# Fitting a nanobody to translation machinery-associated protein 16

The target was translation machinery-associated protein 16 from Agaricomycetes, a class of fungi. The site was a largely helical surface with an adjoining loop, mixing hydrophobic side chains with acidic ones. The binder was a 121-residue nanobody. Every structure and binding effect described here was computed rather than measured.

Target sequence: MAPASTSKAAAATKKVKKEKLFHPASRKAGQLARHALRKGKLVDLYGFFYHAVPEEGVLTLEELHHIISDVWLTRFDEELEAERSARRKGRPKSAKEMKLEELKLREAEIYRTGMEVIDLTHPPTVELFRRWDQKEVAFIQLLRFIRIFSTDPQLALVSRPGKHLSITVPPPVPDDAMDLAEENEIKFA

Starting nanobody: QVQLQESGGGLVQAGGSLRLSCAASRSRLYGYTVNWYRQPPGMQRELVATISVSFQTKYADSVKGRFTISRDRARNTVYLQMNSLKPEDTGVYYCNAIDLFRARFGADDYWGQGTQVTVSS

Here is the predicted structure of the unmutated complex.
């Protein structure tokens, strides 16, 4: 038989094992799947910003708001319109249409009340962000984050100052440099 | 699928102006980094202008001060305003769009079919 070899193949007639019936393992797997999906959504968000930063320099706060409001938050608008256009007259909204509408409302509310984002206006953070492998979220958690608001676009509150040494340690200013700065002020000025 | 359509090319006297348009159907161009390239007769395609999703622009040295790339959100269009045209600006101009959501997966760019610009002396 080609099924082993076959092998397209083999897979298709394969035993679809009904141990997929097992409740305890299924429940554990479901929890792990939800965690993986949440992590994947974060990677998609950070991946979007990774490709949105310029080759050199940083974004202004205005540019960051524009990317969020005009690009990120609208990313499903075409798909939502396709669902609306495909719905036959008199039919209720599809589950997908309702899900996309709910997501858009939720994301708009987060943006209105304080969206936490990587501080793409902060040069050391952007330099580090360019080095991200686009997979490992743990690296992103070391970066500086700000909370920004659609209702007050001039406001940016530091929500995470950043844990990476390139952010937390200023250019070498040893303890004697603080004393030296006082001496230097006397000495040089 | 995003499809790009350039327009606005033609024959113009040196010193004149043209405005090229790059329109997209069924997709929002301001979610893309958009480039204008040109291919002069018998030469390789070269980058002319870029506009990023963050409104940052870059220009080839040969066109700085004469060309301006811009977006029109309402019309879902990117423009290349070309002023003070010279015969060396002659070529086929192509619009190129880079999909930010797909770039992380190695996805290809989108290209228009091109529009001819001819600058006579």
């Amino acid at each position: 038989m080609a099924p082993a070899s076959t092998s397209k193949a083999a897979a298709a007639t394969k035993k679809v094992k009904k141990e997929k019936l097992f409740h305890p393992a299924s429940r554990k797997a479901g929890q792990l799947a939800r965690h993986a999906l949440r992590k994947g959504k974060l990677v998609d968000l950070y991946g979007f910003f990774y490709h949105a930063v310029p080759e050199e320099g940083v974004l202004t706060l205005e540019e960051l708001h524009h990317i969020i409001s005009d690009v990120w938050l609208t990313r499903f608008d075409e798909e939502l319109e396709a669902e609306r256009s495909a719905r036959r007259k008199g039919r209720p909204k599809s589950a997908k249409e309702m899900k996309l509408e709910e997501l858009k409302l939720r994301e708009a509310e987060i943006y209105r009340t304080g969206m936490e984002v990587i501080d793409l206006t902060h040069p050391p953070t952007v330099e580090l962000f360019r080095r991200w492998d686009q997979k490992e979220v743990a690296f992103i958690q070391l970066l500086r984050f700000i909370r920004i608001f659609s209702t007050d676009p001039q406001l940016a509150l530091v929500s995470r100052p950043g844990k990476h040494l390139s952010i937390t340690v200023p250019p070498p200013v040893p303890d004697d440099a603080m004393d030296l700065a006082e001496e230097n002020e006397i000495k040089f000025a | 699928q995003v499809q790009l359509q350039e327009s606005g090319g033609g024959l113009v006297q040196a010193g004149g102006s043209l405005r090229l348009s790059c329109a997209a159907s069924r997709s929002r161009l301001y979610g893309y980094t958009v480039n204008w390239y040109r291919q002069p007769p018998g030469m390789q395609r070269e980058l002319v202008a870029t506009i990023s999703v963050s409104f940052q622009t870059k220009y080839a040295d040969s066109v700085k001060g004469r060309f301006t790339i811009s977006r029109d959100r309402a019309r879902n269009t990117v423009y290349l305003q070309m002023n003070s045209l010279k015969p060396e600006d002659t070529g086929v101009y192509y619009c190129n769009a880079i999909d930010l959501f797909r770039a992380r997966f190695g996805a290809d760019d989108y290209w228009g079919q091109g529009t001819q610009v001819t600058v006579s002396s």

Numbering runs sequentially along each chain, without an antibody numbering scheme. Each candidate was made from the baseline, the best design up to that point, and compared with it.

## The binding loops on the helical face

The first candidate changed Phe55 to Trp in the nanobody's CDR2, where the phenyl ring rested against the target's His66. Adding this replacement was predicted to make binding no different, and the baseline stood. The pose shifted, Trp55 only grazed His66, and the binder's Leu100 lost touch with the target's Phe48. The larger ring apparently found nothing more to grip.

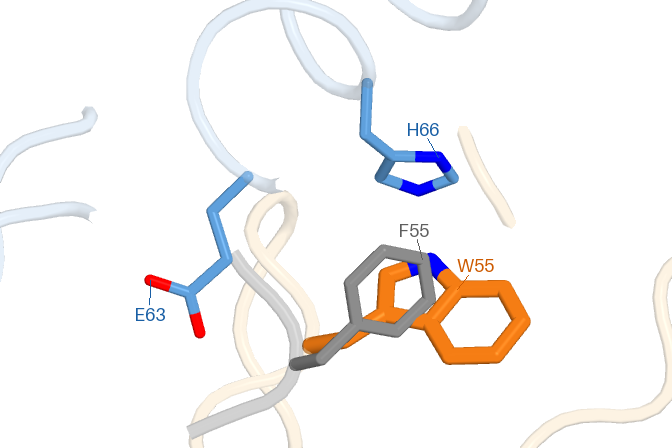
Phe55 to Trp near the target's Glu63 and His66, with the old side chain gray, the new one orange and target residues blue. The close-ups each come from a single predicted structure, whose polar contacts are dashed; the text counts only contacts that most of the models share.

Next came Thr33 to Asn in CDR1, at a position with no consistent target contact. The predicted result was improved binding, and this became the baseline. In a shifted pose, Asn33 hydrogen-bonded to the backbone of the target's His51. Its amide reaches farther than threonine's hydroxyl, which may have bridged the gap.

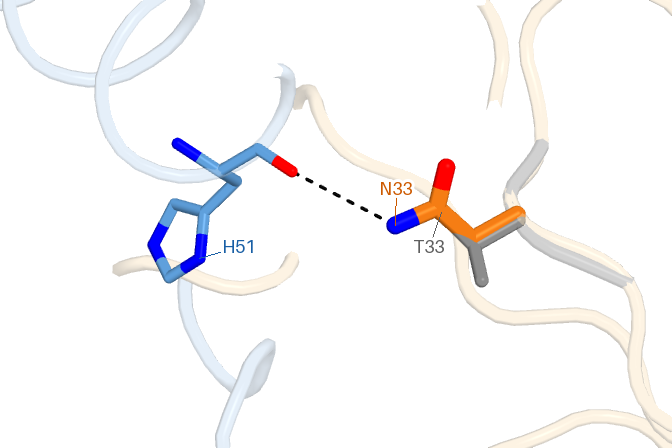
Thr33 to Asn beside the target's His51, with the old binder laid onto the new pose.

Phe105 in CDR3, which only brushed the target's Lys14, was changed to Thr. Were the binder to take this on, the expected result would be no change in binding, so it was set aside. The pose moved and Thr105 found no lasting partner, suggesting that the ring had contributed little.

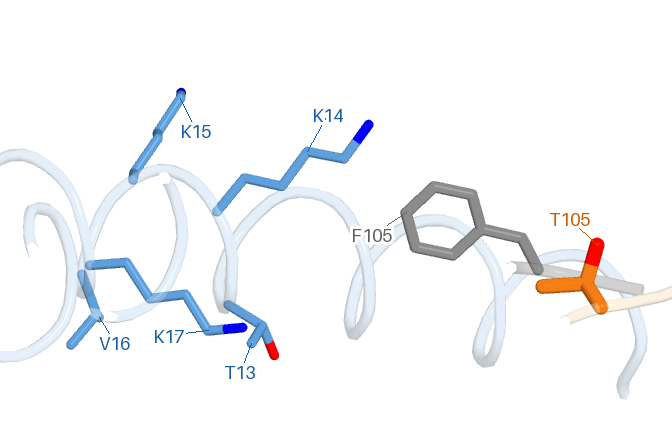
Phe105 to Thr, with target residues Thr13 through Lys17.

Another CDR3 candidate changed Phe101 to Leu, where the ring lay against the target's Phe48, Val71, Trp72 and Arg75. The computed verdict was inconsequential, and Phe stayed. Leu101 kept all but the Val71 contact, while the binder's Lys58 settled against the target's Glu55. A sizable aliphatic group seemed able to stand in for the ring.

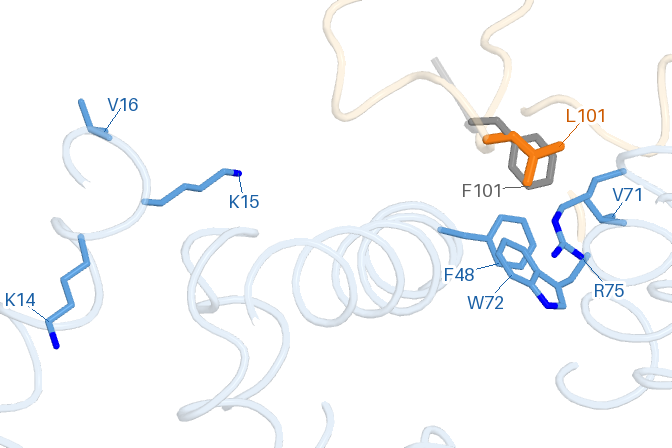
Phe101 to Leu, with target residues including Phe48, Val71, Trp72 and Arg75.

Phe105 to Leu revisited the binder's glancing contact with the target's Lys14. Binding was predicted to be about the same, leaving the baseline in place. Leu105 made no stable contact, though the pose shifted and the binder's Val53 gained a backbone hydrogen bond with the target's His66. Polar or greasy, the side chain at 105 appeared to matter little.

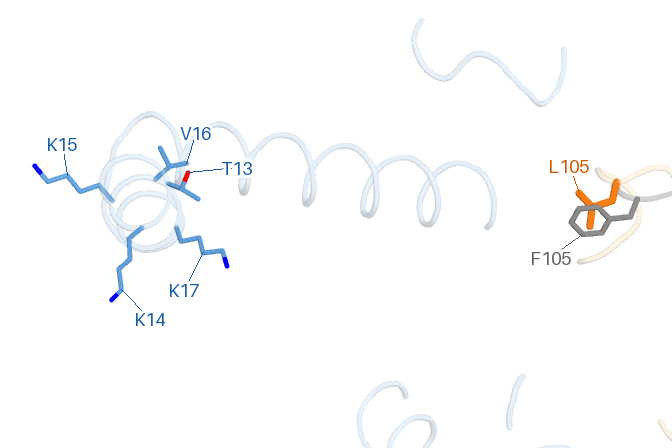
Phe105 to Leu, with target residues Thr13 through Lys17.

One candidate paired Tyr30 to His in CDR1 with Ala103 to Ile in CDR3. The old residues leaned on the target's Asp70 and His51, respectively. The bottom line was improved predicted binding, and both replacements were carried forward. His30 hydrogen-bonded to the Asp70 backbone, and Ile103 stayed against His51. The binder's Val53 traded contact with the target's Ala52 for a backbone hydrogen bond with His66. Either the new polar contacts or isoleucine's larger surface could have helped, and the pairing left the credit unresolved.

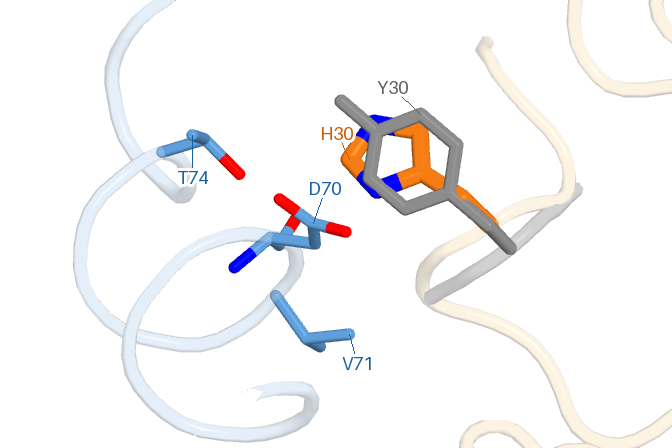
Tyr30 to His, with the target's Asp70, Val71 and Thr74.

## CDR2 beside the target's Glu63 and Ile67

Ser54 to Glu altered a small binder residue nestled against the target's Glu63 and Ile67. Taking it on would mean a large predicted loss of binding, so Ser remained. Glu54 kept those neighbors and hydrogen-bonded to the target's His66 and Ile67 backbone. However, the binder's Val53 lost its hydrogen bond, and its Gln56 and Arg73 lost packing. Crowding may have outweighed the new bonds, perhaps compounded by charge repulsion from Glu63.

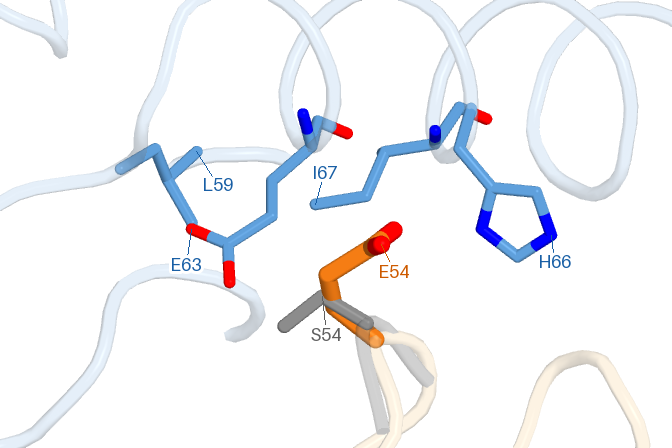
Ser54 to Glu among the target's Leu59, Glu63, His66 and Ile67.

Ser54 to Tyr put an aromatic ring in the same spot by the target's Glu63 and Ile67. The modelled verdict was detrimental, and the baseline held. Tyr54 hydrogen-bonded to the backbone of the target's Ala52 and Val53 and also lay against its Pro54, Leu59 and Ile67. Again the binder's Val53 lost its hydrogen bond and Gln56 its packing on Glu63. Both larger residues thus seemed to make contacts at their neighbors' expense.

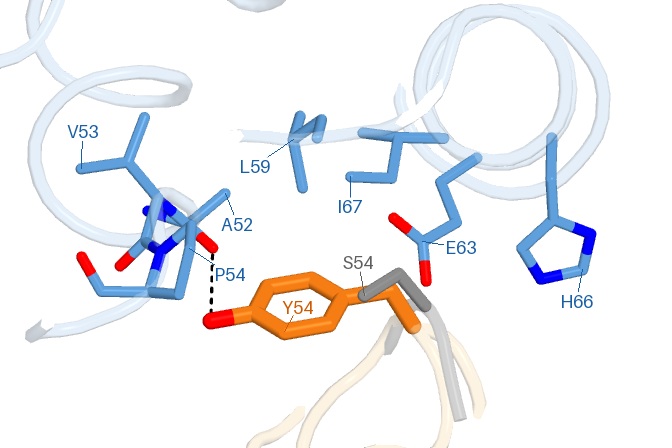
Ser54 to Tyr, with target residues including Ala52, Val53, Pro54, Leu59 and Ile67.

## The target's Glu78 and Asp44

Arg26 to Lys changed a CDR1 residue that just skimmed the target's Glu78. The replacement was expected to make binding no different and was not kept. Lys26 was equally peripheral and preserved the positive charge, which probably explained the indifference.

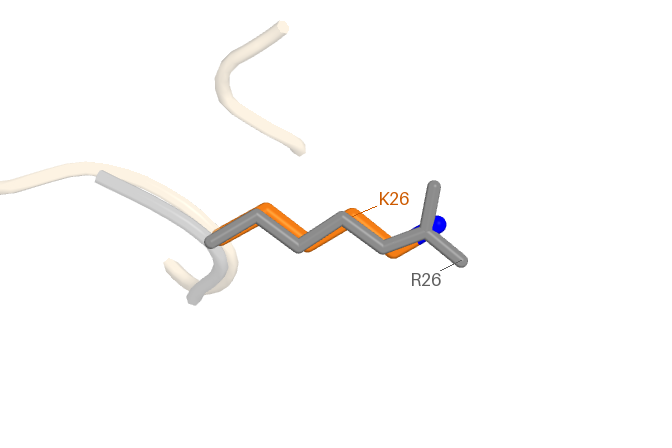
Arg26 to Lys, with no target residue close enough to be drawn.

Arg104 to Tyr involved a CDR3 side chain that lay along the target's Val43 and Gly47, formed a salt bridge with Asp44 and hydrogen-bonded to the Gln134 backbone. The prediction came down to far poorer binding, and Arg stayed. Tyr104 held no steady contact, the pose shifted, and the salt bridge from the binder's Lys58 to the target's Glu55 also disappeared. A neutral, rigid ring presumably could not substitute for arginine's reach and charge.

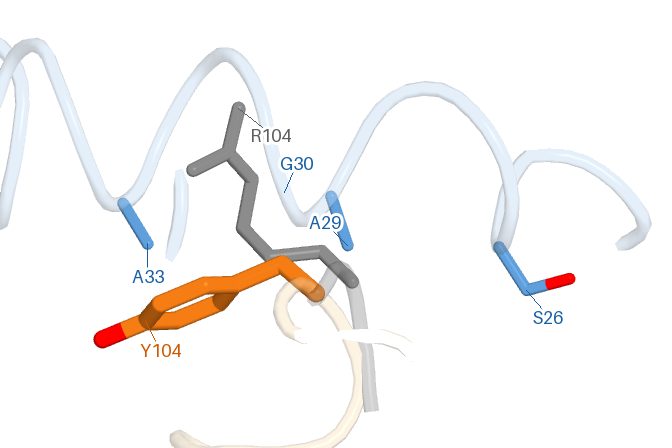
Arg104 to Tyr near the target's Ser26, Ala29, Gly30 and Ala33, with the old binder laid onto the new pose.

## The patch around the target's Phe48 and Ile67

Leu100 in CDR3 sat against the target's Phe48, His51 and Ala52, and was changed to Phe. With this replacement, the binder would be expected to lose binding strength, so Leu was retained. Phe100 touched the same residues, but the pose moved. Despite gains elsewhere, the binder's Arg28 and Val53 lost backbone hydrogen bonds, and Val53 left the target's Ile67. The ring may have been too bulky to fit without displacing the nanobody.

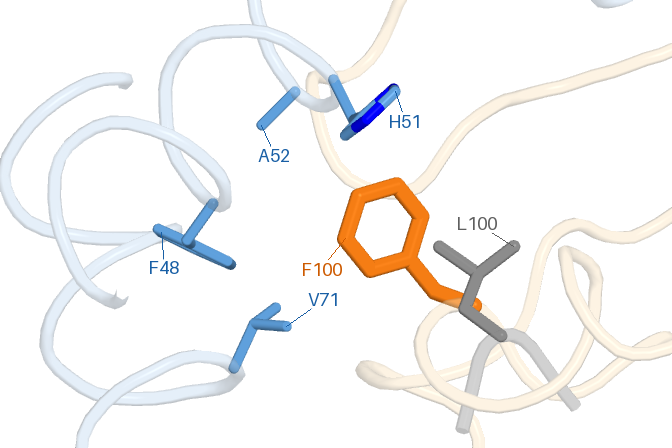
Leu100 to Phe by the target's Phe48, His51, Ala52 and Val71, with the old binder laid onto the new pose.

The next candidate combined Asn33 to Leu with Val53 to Leu. The binder's Asn33 by then only grazed the target's His51, while its Val53 touched Ile67 and had the backbone hydrogen bond with His66. The computed verdict was strongly detrimental, and neither was adopted. Leu33 had no regular partner, while Leu53 kept valine's contacts and reached the target's Phe48 in a shifted pose. Lost polarity at 33 or added bulk at 53 could have been responsible.

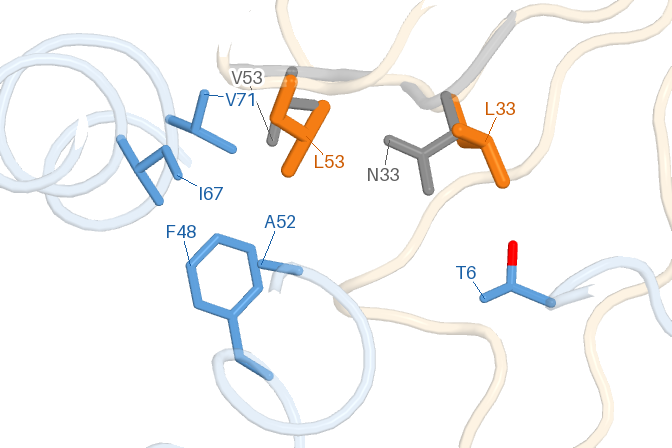
Val53 to Leu and Asn33 to Leu, with target residues including Phe48, Ala52, Ile67 and Val71, and the old binder laid onto the new pose.

Val53 to Asn was tried alone, changing the same binder residue beside the target's His66 and Ile67. It was predicted to make binding much weaker and was dropped. No reliable pose emerged, so the new contacts were unknown. A polar amide plausibly suited this greasy spot less well than compact valine.

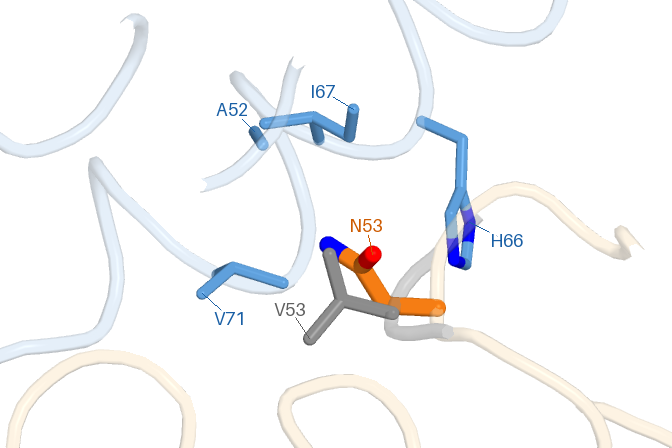
Val53 to Asn, with the target's Ala52, His66, Ile67 and Val71.

Arg28 to His came together with Leu100 to Asp. The binder's Arg28 had a backbone hydrogen bond with the target's Glu78, and Leu100 covered Phe48, His51 and Ala52. The upshot was far poorer predicted binding, so the baseline stood. The nanobody could not be placed with confidence. Burying a charge against Phe48 would likely be costly, though His28 may have contributed.

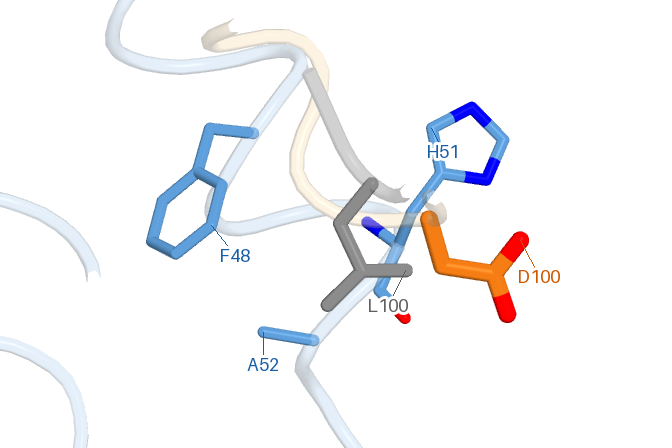
Leu100 to Asp by the target's Phe48, His51 and Ala52, with the variant laid onto the earlier design's pose.

Phe55 to Glu and Leu100 to Ser altered the binder's contacts with the target's His66 and Phe48 patch, respectively. Taking on both would bring a large predicted loss of binding, and neither was kept. The pose was again uncertain. Giving up hydrophobic surface was a likely cause, but the blame could not be divided between the positions.

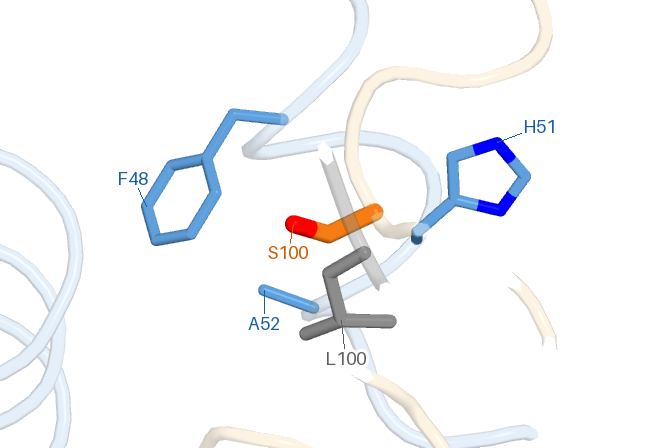
Leu100 to Ser, with the target's Phe48, His51 and Ala52.

## The target's loop around Pro54

Gln56 to Lys in CDR2 was paired with Phe101 to Gly. Gln56 touched the target's Pro54 and hydrogen-bonded to its Glu63, while Phe101 lay against Phe48, Val71, Trp72 and Arg75. The pair was predicted to be detrimental, leaving the baseline unchanged. In a shifted pose, Lys56 stayed on Pro54 and formed a salt bridge with Glu63, but Gly101 scarcely reached the target. Emptying that hydrophobic site may have outweighed the ion pair, although Lys56 was never tried alone.

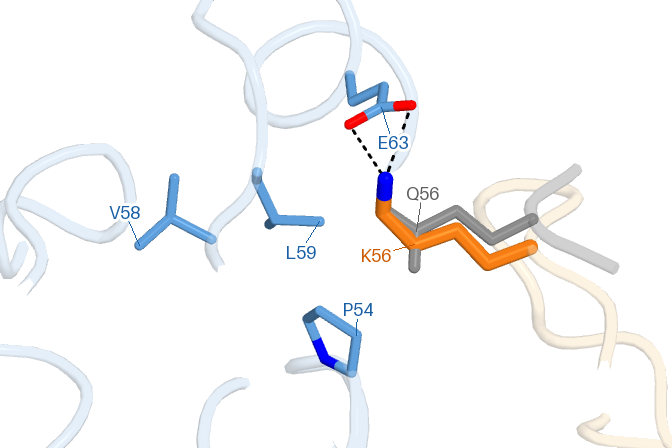
Gln56 to Lys, with the target's Pro54, Val58, Leu59 and Glu63.

Ser52 to Tyr changed a CDR2 residue with no persistent target contact. Adding it was predicted to make binding much tighter, and it became the baseline. Tyr52 lay against the target's Pro54 and hydrogen-bonded to the Glu55 backbone. The binder's Asn33 regained its bond to His51 and its Val53 returned to the target's Ala52, though Ser54 and Arg73 lost some packing. Aromatic rings pack well on proline, and tyrosine probably filled unused space while adding a polar anchor.

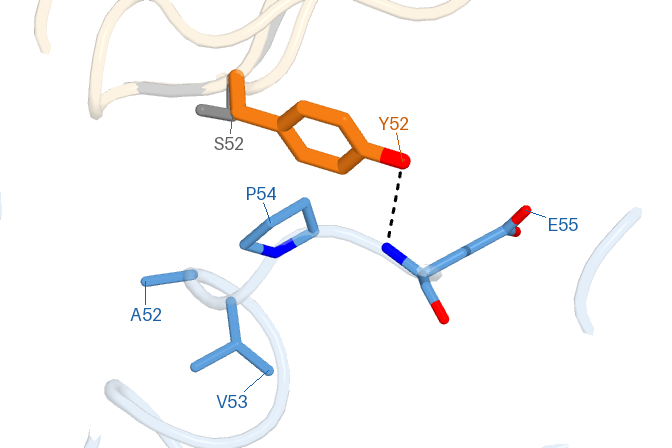
Ser52 to Tyr beside target residues Ala52 through Glu55, with the old binder laid onto the new pose.

Another candidate joined Gln56 to Ile with Ala107 to Leu in CDR3. Gln56 touched the target's Pro54 and hydrogen-bonded to Glu63 and the Val58 backbone, whereas Ala107 had no stable contact. The bottom line was poorer predicted binding, and neither was kept. Ile56 preserved the packing but could not make those hydrogen bonds, and Leu107 remained unengaged. The missing bonds were the likelier cause, though the replacements were not separated.

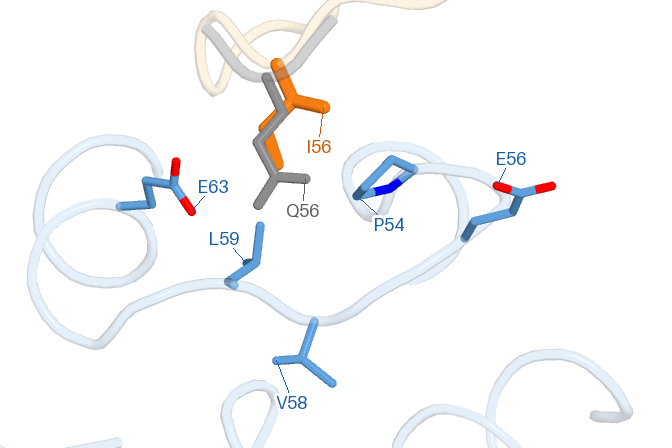
Gln56 to Ile, with the target's Pro54, Glu56, Val58, Leu59 and Glu63.

## What this target wants

The best design carried Tyr30 to His, Thr33 to Asn, Ser52 to Tyr and Ala103 to Ile. It had a confidently modelled interface and was predicted to bind far better than the starting nanobody.

Final nanobody: QVQLQESGGGLVQAGGSLRLSCAASRSRLHGYNVNWYRQPPGMQRELVATIYVSFQTKYADSVKGRFTISRDRARNTVYLQMNSLKPEDTGVYYCNAIDLFRIRFGADDYWGQGTQVTVSS

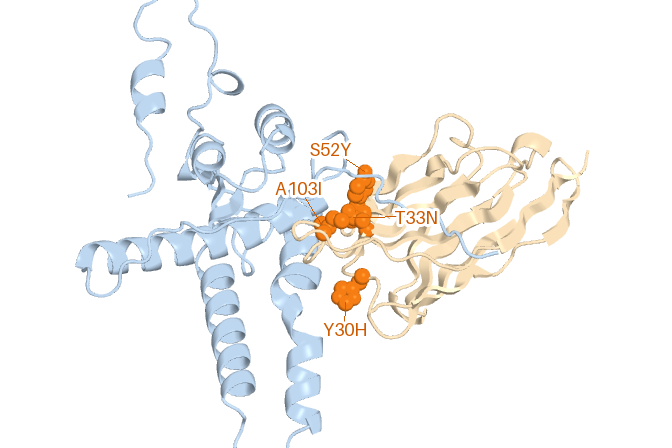
The final complex, with the target pale blue, the binder pale orange and side chains that differ from the start as orange spheres.

The predictions favored well-fitted hydrophobic side chains against the target's Phe48, Ala52, Ile67 and Trp72: Leu at binder position 100, Val at 53, and Phe or Leu at 101. An aromatic ring at binder position 55 covered the target's His66. The largest gain came from Tyr at binder position 52, against the target's Pro54.

Around that core, the favored design used His30, Asn33, Tyr52 and Gln56 to hydrogen-bond to the target's backbone. Its Arg104, Lys58 and framework Arg73 paired with the target's Asp44, Glu55 and Asp70, though only Arg104 was tested by replacement. Binder positions 26 and 105 were indifferent to the changes tried.

The predictions argued against enlarging the binder's Ser54 or Leu100, making its hydrophobic core polar, or giving up Arg104. Extra contacts were not enough when they came at the cost of neighboring ones.